# Side-chain swaps in a minibinder against a Planctomycetia amidohydrolase

The site on this amidohydrolase from Planctomycetia poses a mixed chemical problem. Its largely helical surface presents methionine, isoleucine and phenylalanine side chains alongside histidines, amides and charged groups. A binder has to cover the nonpolar surface while leaving the polar groups either a partner or access to water. All structures and binding outcomes described here come from computation, and none is measured.

Target sequence: MTEDVGDNPATETDQASALRRLLERSQKVMAHAWMIRTFVKHCDEVDDYPELNEMARSIFDTFRALEVQVDDPVRYFGILRKKLGKLRAATEQFATDAWHASTHTNFQQAVISVRFVAEQLEELLRQAQQFLPAPMTPPRVILPTKTPREDAPSDD

Starting minibinder, 65 residues: QEYLPEELADILSESDSPDDQRLAFALKVFEAKPDDEEIRRAALREAEVIGGIYGEGIYNYILAQ

Computed backbone of the complex, before any changes:
């Protein structure tokens, strides 16, 4: 009987490495999203078409929320899942708004590129799901038996 | 190997590599507004993140501008 062979540390390391690689790919996609957001934020067309800023705002919100979680891939992809629906809707609205705002080839490319950003993030999230643990039970406070609550400080 | 910026952007735009296409976009947007500091920083960030021969070349080019 060999019970010691049942543990497979290489498999756990492979899963952690796969999740890290997915996060790195997402960061490349988000860098391009940031490039698109910056282009739109600084284009002259927003003076007459301020609705173009809605897509830029959605990218900004997603980028900043993900940036603070780069050390925690599980939280990273959890946030991506929460944000991605709104980002996808914003990229489709941008396609309509950009058509009205400009015929410049950089705008046409921005529409194509930001739709591709949304598609790639969706695919990365789908792949990441297989490596995510089940939702954790929230941490519980365990009260000591020797320190009664009546001594607890108040916000005085 | 040396390229004019617009020459390189055209080459990379036709590549099958998503990374090359992203670099092409960054380079084109920078060239359209080379004095915009936020655009410059965003293009440098993307070139650095993508890396490779083209990423490093574009990074160094933009940095020198």
């Amino acid at each position: 009987m060999t019970e010691d062979v049942g543990d497979n540390p290489a498999t756990e390391t492979d899963q952690a490495s796969a999740l890290r690689r997915l996060l790195e790919r997402s960061q490349k996609v988000m860098a391009h999203a940031w490039m698109i957001r910056t282009f739109v934020k600084h284009c002259d067309e927003v003076d007459d078409y301020p609705e173009l800023n809605e897509m830029a705002r959605s990218i900004f919100d997603t980028f900043r929320a993900l940036e603070v979680q780069v050390d925690d891939p599980v939280r990273y992809f959890g946030i991506l899942r929460k944000k991605l629906g709104k980002l996808r809707a914003a990229t489709e609205q941008f396609a309509t708004d950009a058509w009205h705002a400009s015929t410049h080839t950089n705008f046409q490319q921005a529409v194509i590129s930001v739709r591709f950003v949304a598609e790639q993030l969706e695919e990365l999230l789908r792949q990441a799901q297989q490596f995510l643990p089940a939702p954790m039970t929230p941490p519980r406070v365990i009260l000591p038996t020797k320190t009664p609550r009546e001594d607890a400080p108040s916000d005085d | 190997q040396e390229y004019l910026p617009e020459e390189l952007a055209d080459i990379l735009s036709e590549s099958d590599s998503p990374d090359d296409q992203r670099l092409a976009f960054a380079l084109k947007v920078f060239e359209a507004k080379p004095d915009d500091e936020e655009i410059r920083r965003a293009a440098l960030r993307e070139a650095e993140v993508i890396g490779g021969i083209y990423g490093e070349g574009i990074y160094n080019y933009i940095l020198a501008q």

In the starting model, the binder's second and third helices face the target. Binder Phe25, Ala26, Val29, Ala42 and Ala43 gather around target Met35. Each design is compared with the parent, meaning the best sequence up to that point, and swaps always refer to binder positions.

(1) With D19E, the modelled complex seems much more loosely bound. Binder Asp19, in the second helix, forms a salt bridge with target Lys28. Glutamate keeps the charge and adds a methylene group, yet the variant cannot be placed reliably on the target. Charge alone is apparently insufficient, and reach may matter.

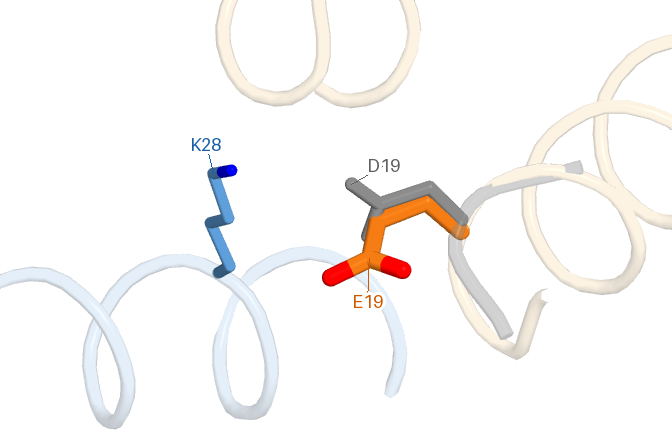
D19E overlaid on the parent's pose near target Lys28, with the old side chain in gray, the new one in orange and target residues in blue. In every panel, a dashed line is a polar contact in that particular model; the discussion ignores those that don't recur across predictions.

(2) A42F is a large predicted regression from the parent. Binder Ala42, in the third helix, rests against target Met35 and Thr38. No dependable binding arrangement emerges with phenylalanine, plausibly because its ring cannot fit where the helices approach so closely.

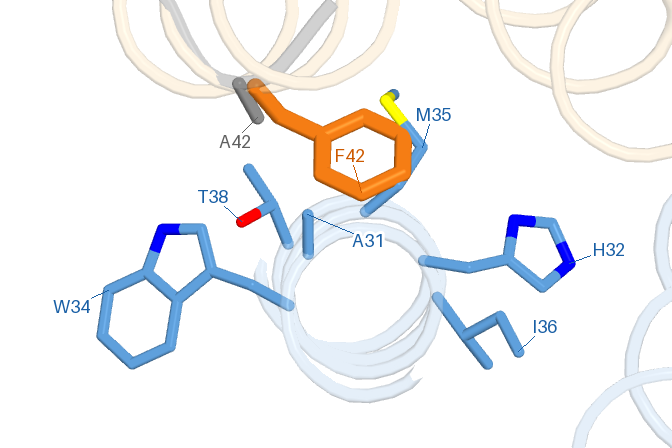
A42F overlaid on the parent's pose, with target residues including Trp34, Met35 and Thr38.

(3) Predicted affinity for the K33L variant goes down sharply. Binder Lys33, in the loop between the two interface helices, hydrogen-bonds to the backbone of target His42 and pairs with target Asp44. Leucine can do neither, but its placement is too uncertain to show whether those losses cause the drop.

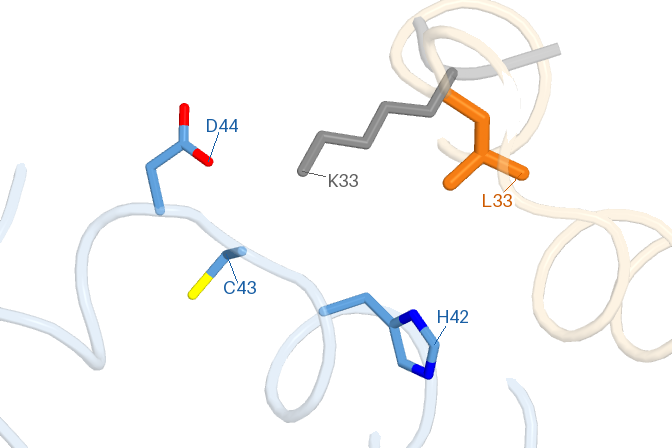
K33L overlaid on the parent's pose beside target His42, Cys43 and Asp44.

(4) K33M appears to improve predicted binding to the target. Methionine also gives up the lysine's polar contacts, but it settles against target Phe39 and Cys43, while binder Ile39 gains contact with target Met35. Given the leucine result, the benefit probably depends on a flexible, unbranched shape as well as nonpolar character. This design becomes the parent.

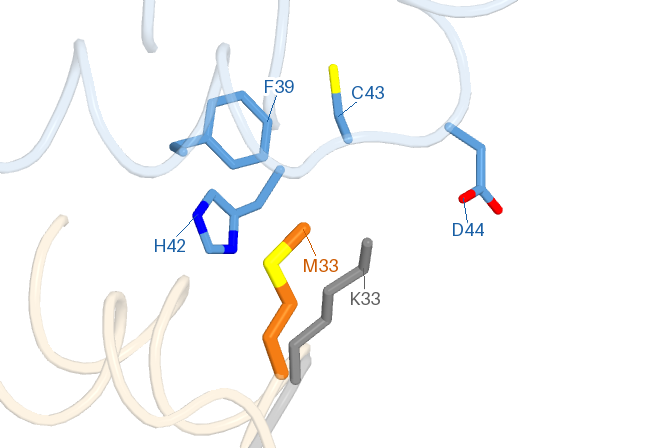
K33M with target Phe39, His42, Cys43 and Asp44.

(5) With P18V, the complex is predicted to be far more loosely bound. Binder Pro18, early in the second helix, only grazes target Phe116, and the valine variant has no well-defined position on the target. So slight a contact does not explain the loss, though proline's restraint on the backbone may contribute.

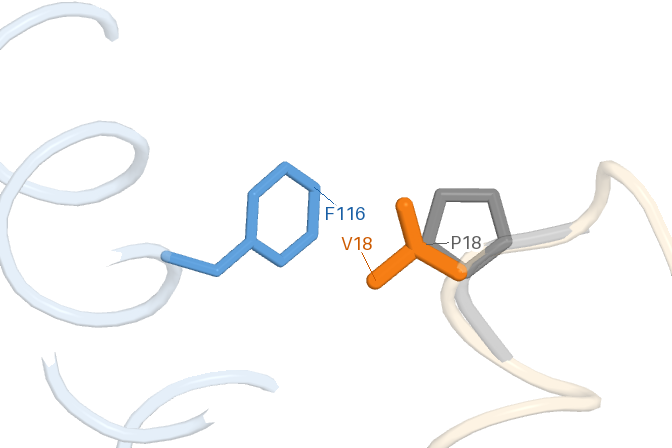
P18V overlaid on the parent's pose near target Phe116.

(6) E46I marks a steep computed regression from the parent. Binder Glu46, in the third helix, lies against target Ala31 and His32 and hydrogen-bonds to the histidine. With isoleucine the binder shifts, and the new side chain merely brushes target Met35. Binder Ala42, Arg45 and Val49 lose their contacts with target Thr38, Phe63 and Ala31, respectively, which suggests that Glu46 helps align this helix.

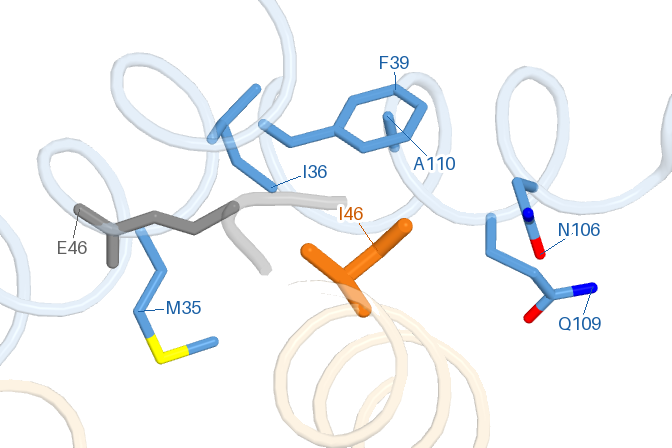
E46I, with the parent overlaid on the new pose and target residues including Met35, Ile36 and Phe39.

(7) Predicted affinity for the R22F variant falls steeply. In this parent, binder Arg22 in the second helix leans on target His32. An aromatic ring could in principle do the same, but the variant yields no trustworthy complex, and the contacts leave the drop unexplained.

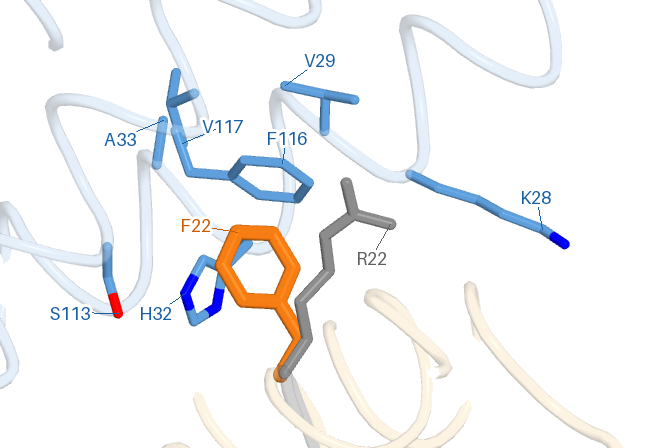
R22F overlaid on the parent's pose, with target residues including Val29, His32 and Phe116.

(8) D19E, now on the K33M parent, again appears to impair modelled binding severely. Binder Asp19 still pairs with target Lys28 before the swap, and the binder's placement is uncertain after it. Binder Met33 does not make the longer acid acceptable.

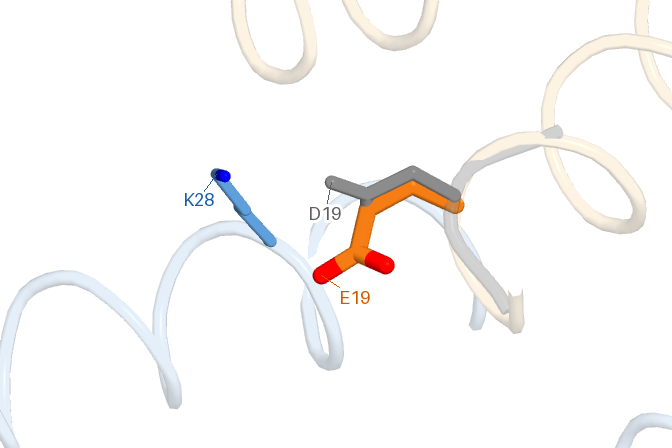
D19E overlaid on the parent's pose beside target Lys28.

(9) With K28L, the computed complex seems much less tightly bound. Binder Lys28, distinct from the target residue of the same number, sits in the second helix and has no persistent contact with the target. The leucine variant nonetheless lacks a reliable binding mode, a result that direct contacts cannot account for.

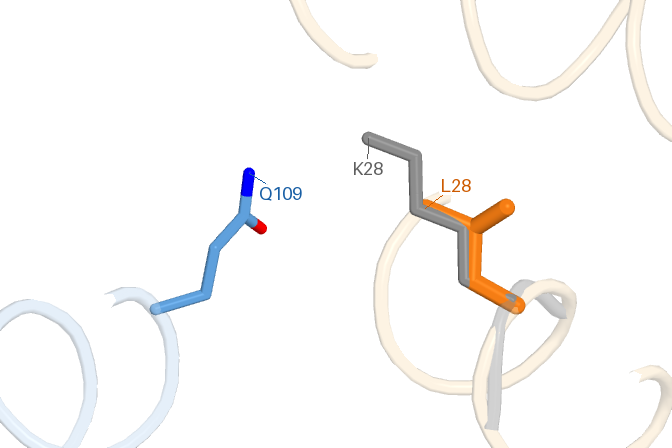
Binder K28L overlaid on the parent's pose near target Gln109.

(10) A32Q is a predicted improvement on the parent. Binder Ala32, at the end of the second helix, scarcely reaches target Asn106, whereas glutamine forms a hydrogen bond with it. Amides can both donate and accept hydrogen bonds, and the longer side chain probably helps by spanning the gap. The parent now carries K33M+A32Q.

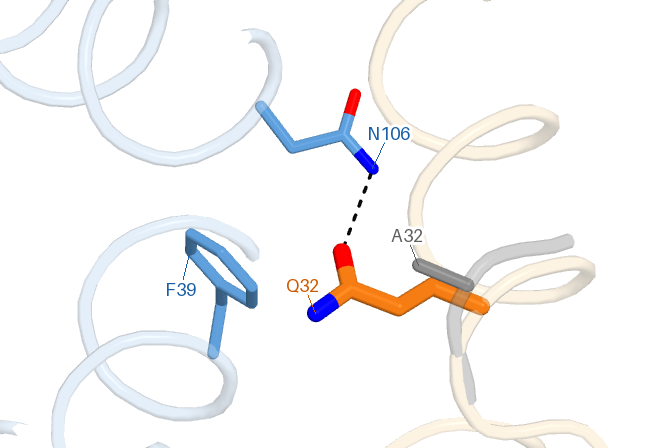
A32Q with target Phe39 and Asn106.

(11) Expected affinity for the D36T variant goes far down. Binder Asp36, in the loop, touches target His42 and hydrogen-bonds to it. Threonine leaves the binding arrangement unresolved, perhaps because a branched side chain with a neutral hydroxyl cannot stand in for the carboxylate.

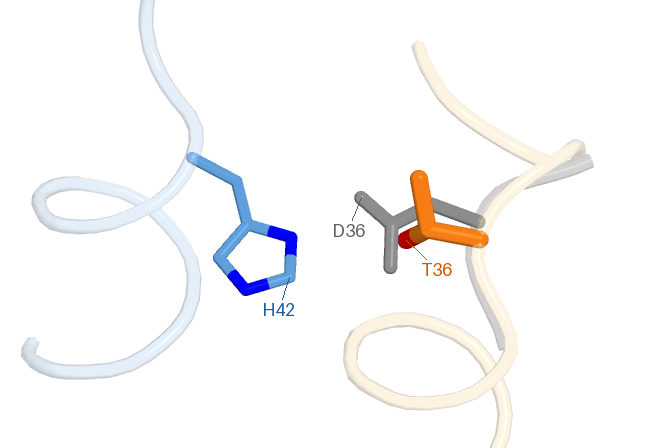
D36T overlaid on the parent's pose beside target His42.

(12) D19E appears to weaken predicted binding greatly on the K33M+A32Q parent too. Binder Asp19 here lies against target Lys28 as well as forming the salt bridge, and glutamate again gives no credible placement. The same result in three backgrounds supports a preference for the shorter acid.

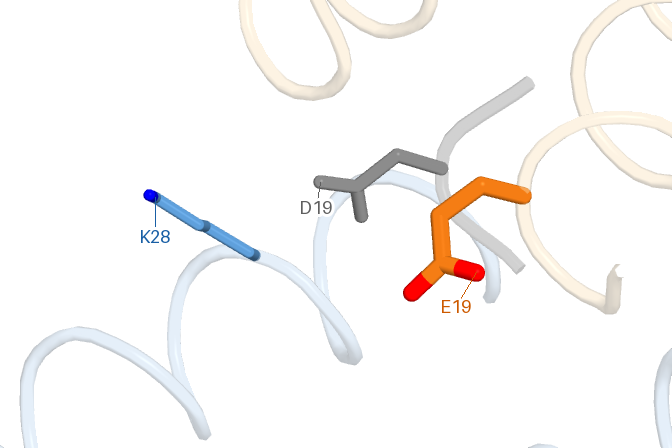
D19E with target Lys28.

(13) With D19I, the modelled complex seems far looser. Isoleucine removes the salt bridge to target Lys28 and finds no lasting contact of its own. Binder Arg22 gains a hydrogen bond to that lysine's backbone, but binder Ala26, Met33 and Glu46 lose contact with target Met35, Cys43 and Ala31, respectively. Taken with D19E, this suggests that position 19 needs both the charge and the size of aspartate.

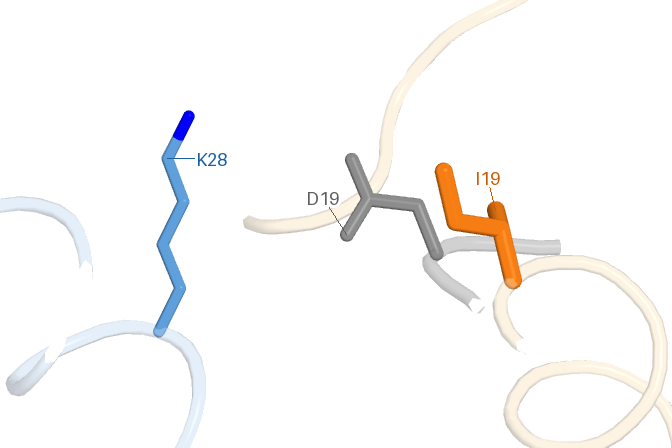
D19I with target Lys28.

(14) E38L is a major predicted step back from the parent. Binder Glu38, in the third helix, rests on target His42 and hydrogen-bonds to it. Leucine cannot form that bond, and the variant has no dependable pose. As with D36T, the likely lesson is that this histidine favors acidic neighbors.

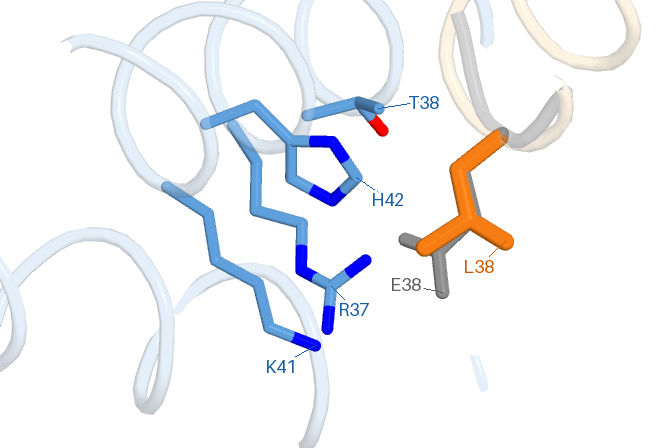
E38L overlaid on the parent's pose near target Arg37, Thr38, Lys41 and His42.

(15) Predicted affinity for the E46L variant drops heavily. The contacts of binder Glu46 with target Ala31 and His32 disappear, and the binder adopts a different pose in which Leu46 meets target Phe39. Both nonpolar replacements thus displace the binder, consistent with a positioning role for the hydrogen bond to target His32.

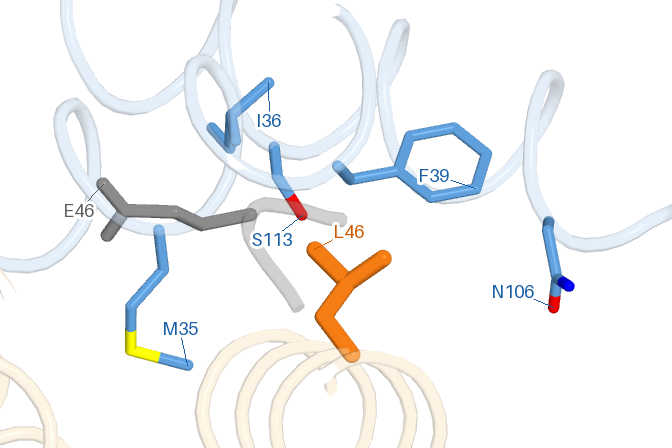
E46L, with the parent overlaid on the new pose and target residues including Met35, Ile36 and Phe39.

(16) R22F, on the K33M+A32Q parent, appears to improve predicted binding. Binder Arg22 touches target His32 and hydrogen-bonds to target Gln120. Phenylalanine gives up that bond, keeps the histidine contact and adds target Val29 and Phe116, surroundings that suit an aromatic ring. Binder Asp19 also gains a salt bridge to target Arg25. This sequence differs from design 7 only by A32Q, so the benefit seems to depend on binder Gln32, although the contacts do not show how. The swap is carried forward.

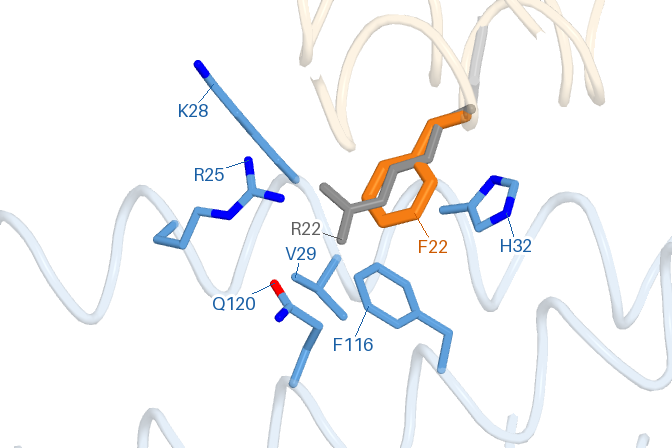
R22F with target Arg25, Lys28, Val29, His32, Phe116 and Gln120.

(17) With E46R, the complex is expected to be much more loosely bound. Arginine still lies against target Ala31 and His32 and also reaches target Met35, but the hydrogen bond to the histidine is gone. Binder Ser13 and Gln21 gain hydrogen bonds to target Gln109, and binder Pro18 meets target Gln120. In exchange, binder Asp19, Phe22 and Ile39 lose their contacts with target Arg25, Val29 and Met35, respectively. Filling the space at position 46 is apparently no substitute for the carboxylate.

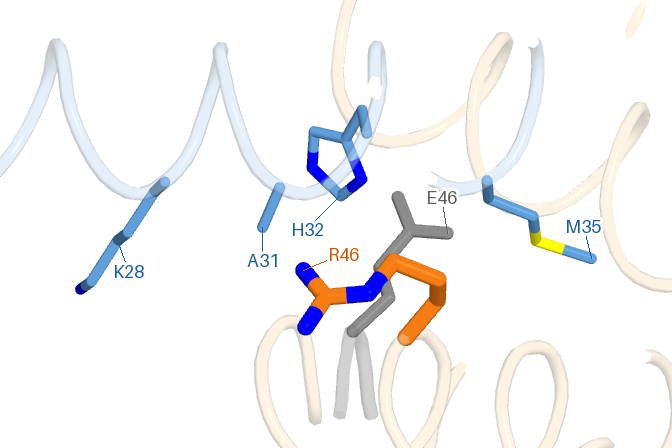
E46R with target Lys28, Ala31, His32 and Met35.

The best design overall is design 16, R22F+A32Q+K33M. It is predicted to bind far better than the starting sequence, and its interface is modelled with confidence.

Final sequence: QEYLPEELADILSESDSPDDQFLAFALKVFEQMPDDEEIRRAALREAEVIGGIYGEGIYNYILAQ

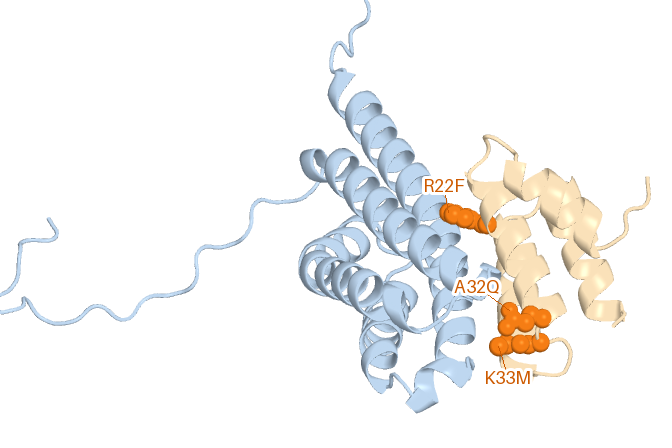
The whole final complex, with the target in pale blue, the binder in pale orange and the side chains changed by R22F+A32Q+K33M as orange spheres.

Against this target, the predictions favor a nonpolar center built around target Met35 and Phe39. Binder Phe25, Ala26, Val29, Ile39, Ala42 and Ala43 form it, although only position 42 is tested, and there small alanine is strongly preferred to phenylalanine. A flexible methionine at binder position 33 extends this center to target Cys43. Glutamine at 32 reaches target Asn106, and in its presence phenylalanine is favored at 22, among target Val29, His32 and Phe116.

Around that center, the predictions favor particular acids on the binder: Asp19 for target Arg25 and Lys28, Asp36 and Glu38 for target His42, and Glu46 for target His32. They disfavor lengthening Asp19, every tested removal of these acidic groups, added bulk at 42 and leucine at 33. They also favor keeping binder Pro18 and Lys28, where swaps are costly despite little or no direct contact with the target.